The target is an MPN domain-containing protein from an unclassified Chloroflexota bacterium, and the sequence used here may represent a single domain.

Target sequence: MPDPIRAEIVAHARAEAPKEACGLIAGRDGAPVRVVRCANAHPAPVTRYVIDSREQLRAFRDMEAKGEELVAIYHSHPVTQPYPSPTDRAEAHYPEAYYVLVSLRDATPDVRAYRVLDGWVREVELA

Starting minibinder, 63 residues: GEKRKVNQLIMKTDFTDAEAAEAAGFFSRLTRKWLLKQGVKDKNIFFDVVYKDGELTVDVLVR

Folding the sequences together gives this model.
């Protein structure tokens, strides 16, 4: 994962703590190129997230207009480990995307990426 | 052969019918591209789209 992309999602996670931050990572040819910060529209945003539907639709429009593709969906865990919760796994609807978690549990942010498919979770490295 | 549901998008939203169709289109195009890369033949990929009572559901089926 490029350093600017990592820095941006960490900055967003810190800005939103103790709420979960969330957003999208757009790319070209499978390479991350742009972060789209999104609002967490969940009514309990300290422990849950949902990307606002209109923001999501707008982001997809913008990606297509720019010749970009969805590479990853990210969210933060302000106090817990960087691993998808049971709810995160059940609500992962984009098997084509990586799921990136930013944990602020420790002083040094911990950023991990996963594939999530039908209850399967596999940690992976982003190029 | 039988169609198997391999994935599902569920989105609660206040979209118009046109917005819901657009969102389903983006999801379907993205998912089809991924399935083709996994070796699934295009003729074996199906999408069932339902938008009702503020909930968009896109079922992904593979034969």
């Amino acid at each position: 994962m490029p350093d600017p992309i990592r820095a941006e999602i960490v900055a967003h996670a810190r800005a939103e703590a103790p709420k979960e931050a969330c957003g999208l990572i757009a790319g070209r040819d499978g390479a991350p190129v742009r972060v789209v910060r999104c609002a967490n529209a969940h009514p309990a945003p300290v422990t849950r997230y949902v990307i606002d539907s209109r923001e999501q639709l707008r982001a997809f429009r913008d990606m297509e207009a720019k010749g970009e593709e969805l590479v990853a969906i990210y969210h933060s865990h302000p106090v817990t480990q960087p691993y998808p919760s049971p709810t995160d796994r059940a609500e992962a609807h984009y098997p084509e995307a990586y799921y990136v978690l930013v944990s602020l549990r420790d002083a040094t942010p911990d950023v991990r990426a996963y594939r999530v498919l039908d209850g399967w979770v596999r940690e992976v490295e982003l190029a | 052969g039988e169609k198997r549901k391999v994935n599902q998008l569920i989105m609660k939203t206040d979209f118009t019918d046109a917005e819901a169709a657009e969102a389903a289109g983006f999801f379907s195009r993205l998912t089809r591209k991924w399935l083709l890369k996994q070796g699934v033949k295009d003729k074996n990929i199906f999408f069932d789209v339902v938008y009702k009572d503020g909930e968009l559901t896109v079922d992904v089926l593979v034969r």

The site on the target has two parts. A helical face presents hydrophobic L57 and F60 among polar S53, R54, Q56, R61 and E64, while a loop contributes H93, Y94, P95 and E96. The binder meets them with its first strand, its first helix and the connecting loop. All structures and binding outcomes described here are predictions, with no measurements behind them. Each mutant is compared with the reference, the best design so far, which is initially the starting sequence.

## Mutant 1: E19F

Binder E19, in the helix, forms a salt bridge with target R54 and rests against L57. With phenylalanine in its place, the mutant scores far below the reference. No reliable bound arrangement emerges, so new contacts cannot be assigned. The lost charge pair is a plausible cause, although the bulky ring may also fit poorly.

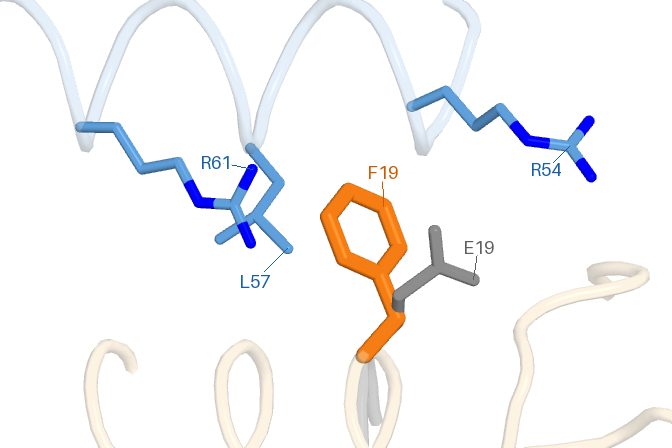
E19F beside target R54, L57 and R61, with the old side chain in gray, the new one in orange and target residues in blue. Throughout, dashed lines are the polar contacts of just the one model drawn; a bond that most other predictions lack is treated as absent in the text.

## Mutant 2: D14W

In the binder loop, D14 makes another salt bridge to target R54. When it becomes tryptophan, the modelled interaction gets weaker. W14 hydrogen-bonds to R54 through the backbone but offers no charge. Nearby, binder M11 and T13 gain packing against target Q56 and S53, respectively, while binder K12 loses its backbone hydrogen bond to S53. The added packing apparently cannot offset the losses.

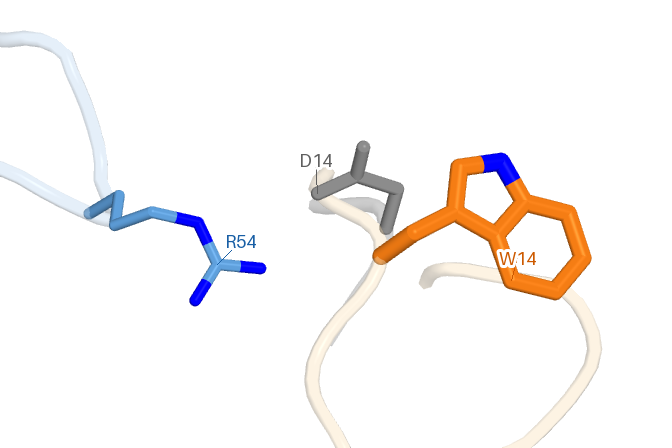
The D14W swap beside target R54.

## Mutant 3: Q8S

Serine replaces Q8, a binder strand residue with a backbone hydrogen bond to target H93. Predicted affinity is essentially unchanged, and the reference keeps Q8. The bond persists with serine, as is reasonable for a contact that does not use the side chain.

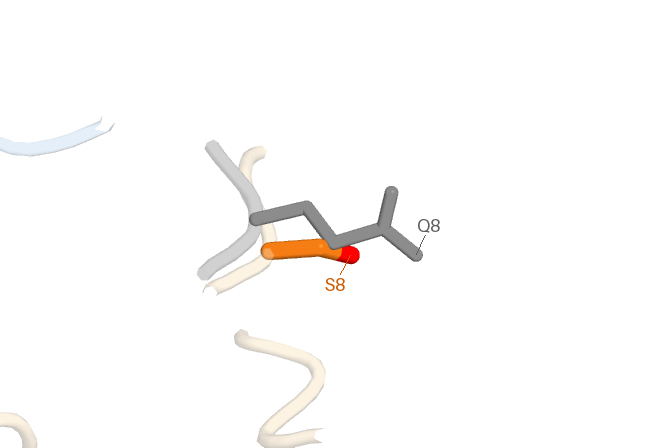
The Q8S swap, with no target residue near enough to be drawn.

## Mutant 4: F27D

The binder helix sets F27 against target Y94, and this swap substitutes aspartate. By the model, the mutant is far less likely to bind. It cannot be placed on the target with confidence. Aspartate probably both removes aromatic packing and introduces a charge that is costly to bury.

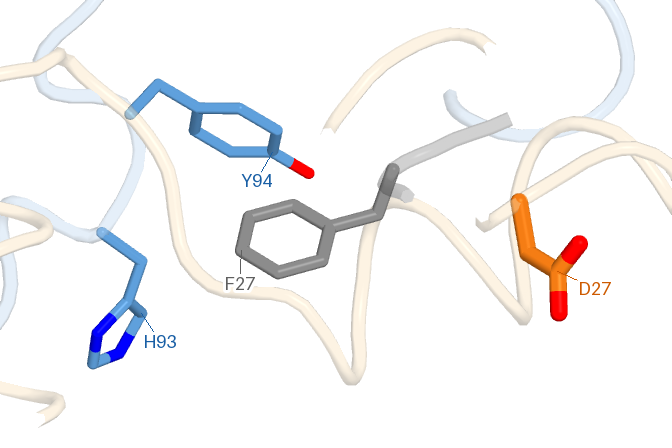
F27D laid onto the earlier design's pose, with target H93 and Y94.

## Mutant 5: D14Q

Binder D14, the loop's salt-bridge partner for target R54, now becomes glutamine. This mutant underperforms in silico. Its contacts change just as they do with tryptophan, leaving a backbone hydrogen bond to R54 and the same shifts along the binder's residues 11 to 13. Because two very different neutral side chains behave alike, the missing negative charge is the likeliest explanation.

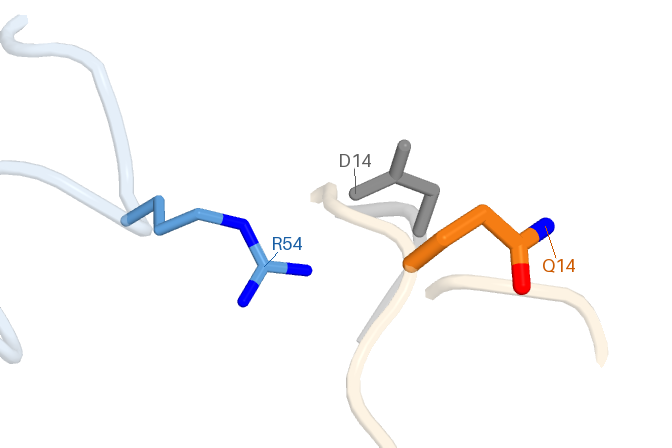
The D14Q swap beside target R54.

## Mutant 6: T31S

T31, in the binder helix, has no persistent contact with the target. Swapping it for serine leaves the mutant level with the reference, which remains the starting design. Serine finds no lasting partner either, so the lost methyl group seems unimportant to the interface.

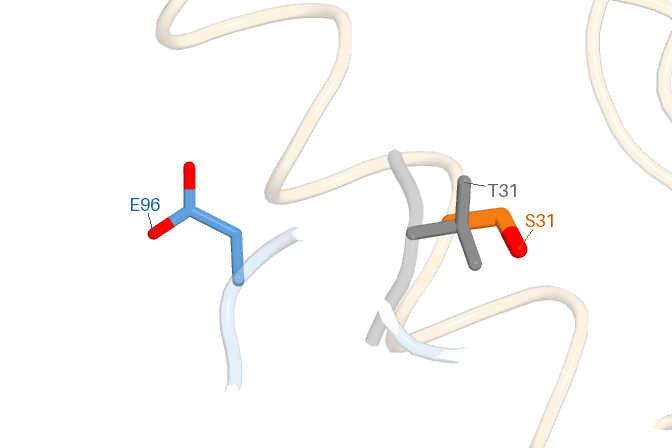
T31S shown with target E96.

## Mutant 7: A23F

Binder A23 only grazes target L57. With phenylalanine at this helix position, the mutant scores above the reference. The ring lies against target Q56, L57 and F60, and binder T13 gains a hydrogen bond to target S53. Either the fuller packing or the adjusted loop could contribute. A23F is carried forward in the new reference.

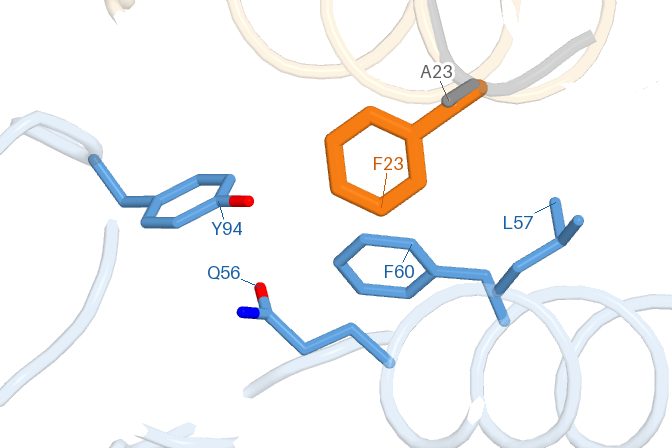
A23F among target Q56, L57, F60 and Y94.

## Mutant 8: F23S

Serine now replaces binder F23, removing the ring that touches target Q56, L57 and F60. The modelled interaction stays about as strong, and F23 is retained. S23 makes only marginal contact with L57, and the backbone bond from binder K12 to target S53 disappears. The contacts do not explain this tolerance, which cautions against crediting the previous gain to bulk alone.

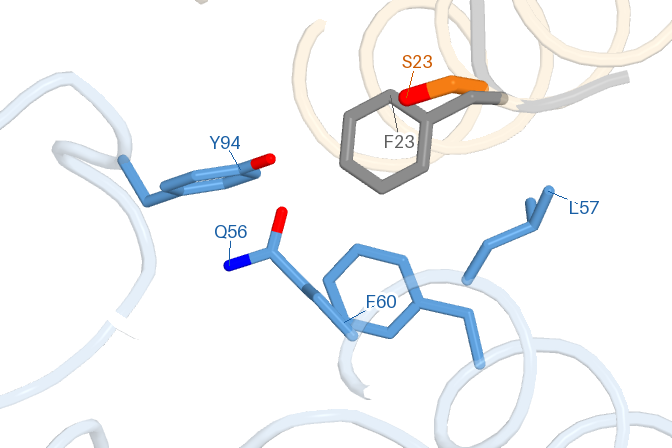
F23S with target Q56, L57, F60 and Y94.

## Mutant 9: W34Y

Binder W34 leans on target P95, E96 and L117. A tyrosine here scores on a par with the reference and is not adopted. The smaller ring reaches the same residues, which probably accounts for the result, although binder K12 again loses its bond to target S53.

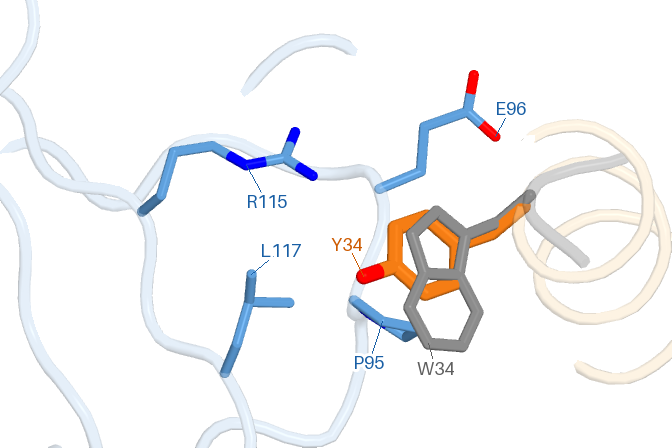
W34Y near target P95, E96, R115 and L117.

## Mutant 10: L30F

This swap puts phenylalanine in place of binder L30, which touches target Y94. Predicted affinity holds steady, so leucine stays. F30 instead meets target F60, L70 and E96, while binder N7 picks up target P95. The mutant appears to trade one set of contacts for another of similar worth.

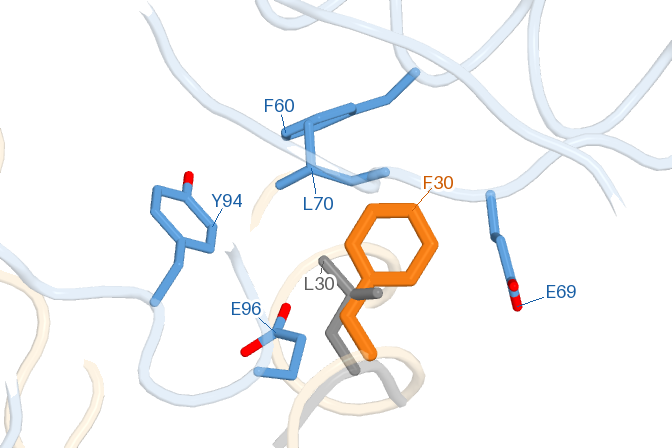
L30F with target F60, E69, L70, Y94 and E96.

## Mutant 11: F15S

From the binder loop, F15 nestles against target S53, R54 and L57. On replacing it with serine, the modelled interaction gets much weaker. S15 merely brushes S53 and R54, and binder K12 loses its backbone bond to S53. The ring probably both covers this part of the target helix and braces the binder loop.

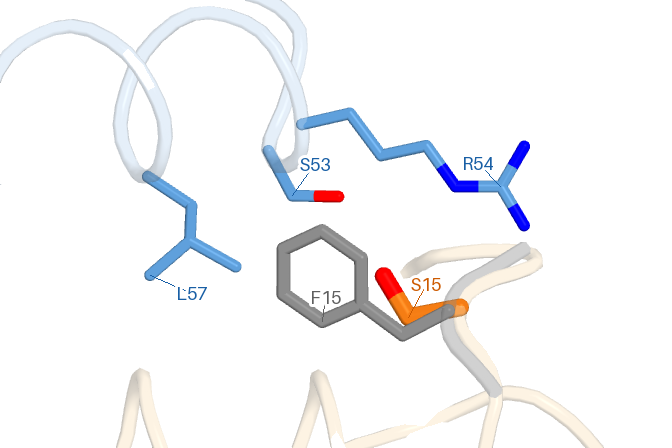
F15S beside target S53, R54 and L57.

## Mutant 12: E22R

Binder E22 lies against target L57 and R61 and forms a salt bridge with the latter. Arginine reverses its charge, and predicted affinity is lower. R22 keeps the packing and finds a salt bridge to target E64, but it also brings a positive charge close to R61. Turning that attraction into repulsion likely outweighs the new pairing.

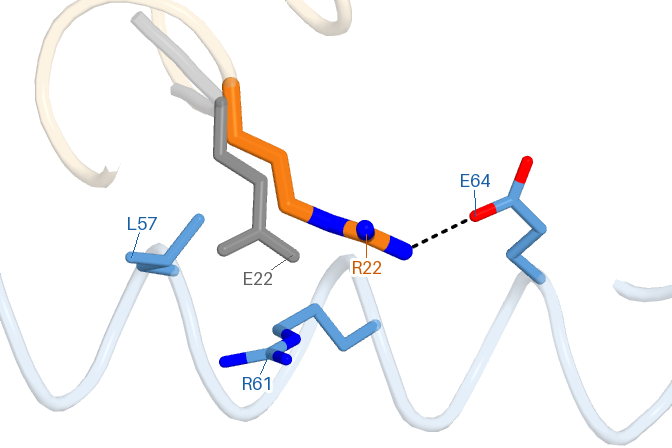
E22R with target L57, R61 and E64.

## Mutant 13: F23Y

Tyrosine adds a hydroxyl to binder F23, which contacts target Q56, L57 and F60. The mutant performs much like the reference in silico, and phenylalanine remains. Y23 preserves the packing and hydrogen-bonds to target Q56 and Y94, while binder K12 loses its bond to target S53. The new bonds may only repay the cost of taking polar groups out of water.

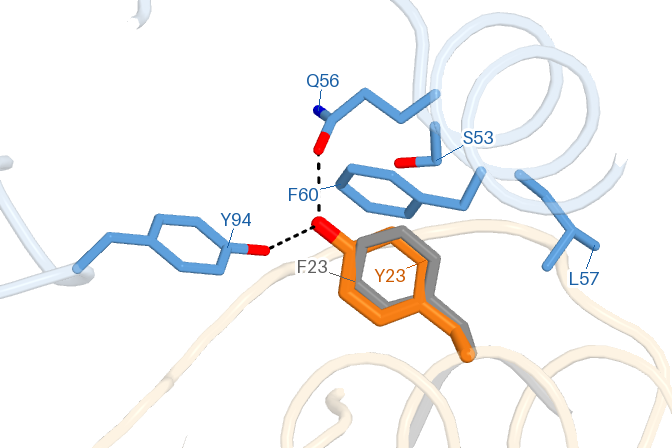
F23Y among target S53, Q56, L57, F60 and Y94.

## Mutant 14: F26I

Binder F26 spreads across target L57, F60, R61 and E64. With isoleucine there, the mutant outperforms the reference in silico. I26 touches just F60 and E64, and contacts shift elsewhere. Binder N7 and L9 gain packing with target P95 and Y94, respectively, whereas binder F27 parts from target H93, L30 from Y94, and W34 from L117. The smaller side chain may let the binder settle with its strand better seated against the target loop. I26 joins F23 in the reference.

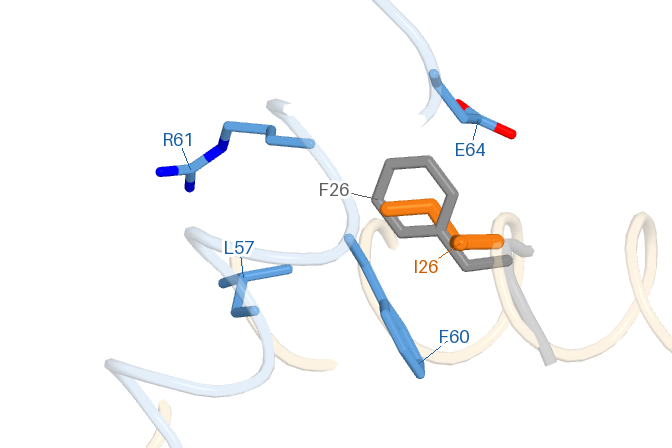
F26I beside target L57, F60, R61 and E64.

## Mutant 15: W34Y

In the current reference, binder W34 touches target P95 and E96, and it is again swapped for tyrosine. This time the mutant is less likely to bind, by the model, and tryptophan stays. Y34 reaches only E96. Binder M11 also loses target S53, though binder I26 gains target R61. Tyrosine is tolerated alongside F26, where it still meets P95, so the shifted interface may need the larger ring to reach that proline.

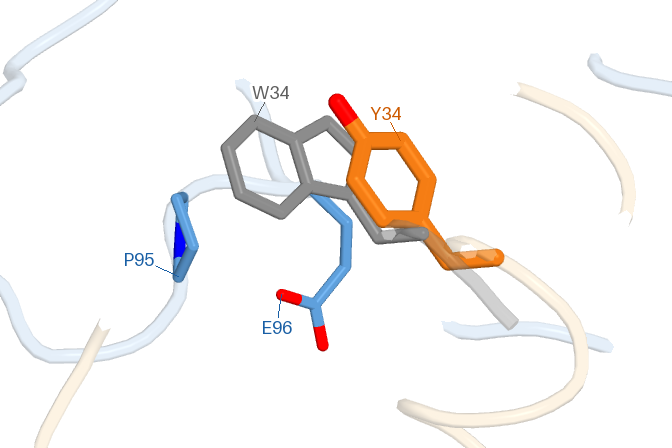
W34Y with target P95 and E96.

## Mutant 16: I10V

I10, in the binder strand, makes glancing contact with target H93. Shortening it to valine has no clear effect on predicted affinity, and the reference stands. V10 forms a backbone hydrogen bond to H93, which seems to add little overall.

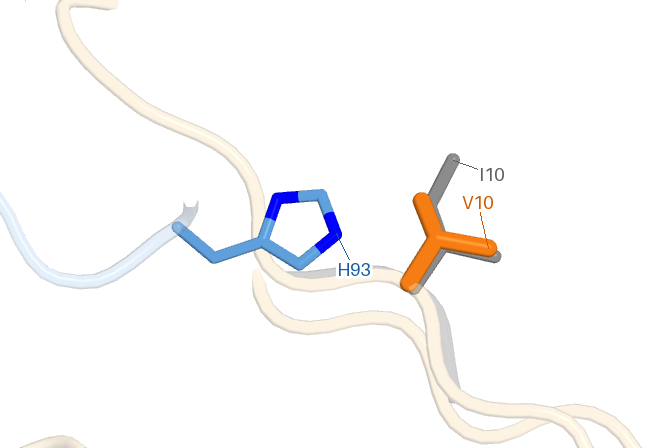
The I10V swap beside target H93.

## What the target wants from a binder

The best design combines A23F and F26I. It scores far above the starting design, and its interface is predicted with confidence.

Final sequence: GEKRKVNQLIMKTDFTDAEAAEFAGIFSRLTRKWLLKQGVKDKNIFFDVVYKDGELTVDVLVR

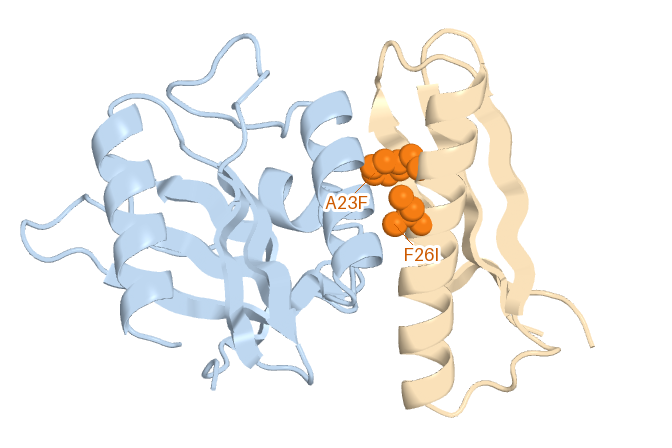
The whole final complex, with the target in pale blue, the binder in pale orange and the changed side chains, F23 and I26, as orange spheres.

Along the target helix, the predictions favor acidic binder residues facing the arginines: D14 and E19 for R54, and E22 for R61. They also favor a large hydrophobic side chain at binder position 15, against target S53, R54 and L57, and isoleucine over phenylalanine at 26, against target F60. Position 23 is more permissive, since phenylalanine improves on alanine, yet serine and tyrosine do about as well as phenylalanine.

At the target loop, the favored design hydrogen-bonds its strand to H93, places aromatic F27 against Y94, and covers P95 and E96 with W34. Binder positions 8, 10, 30 and 31 each tolerate the one swap tested. The predictions argue against removing the negative charge at 14 or 19, reversing it at 22, putting small polar or charged residues in place of the rings at 15 and 27, and shrinking W34 once I26 is present.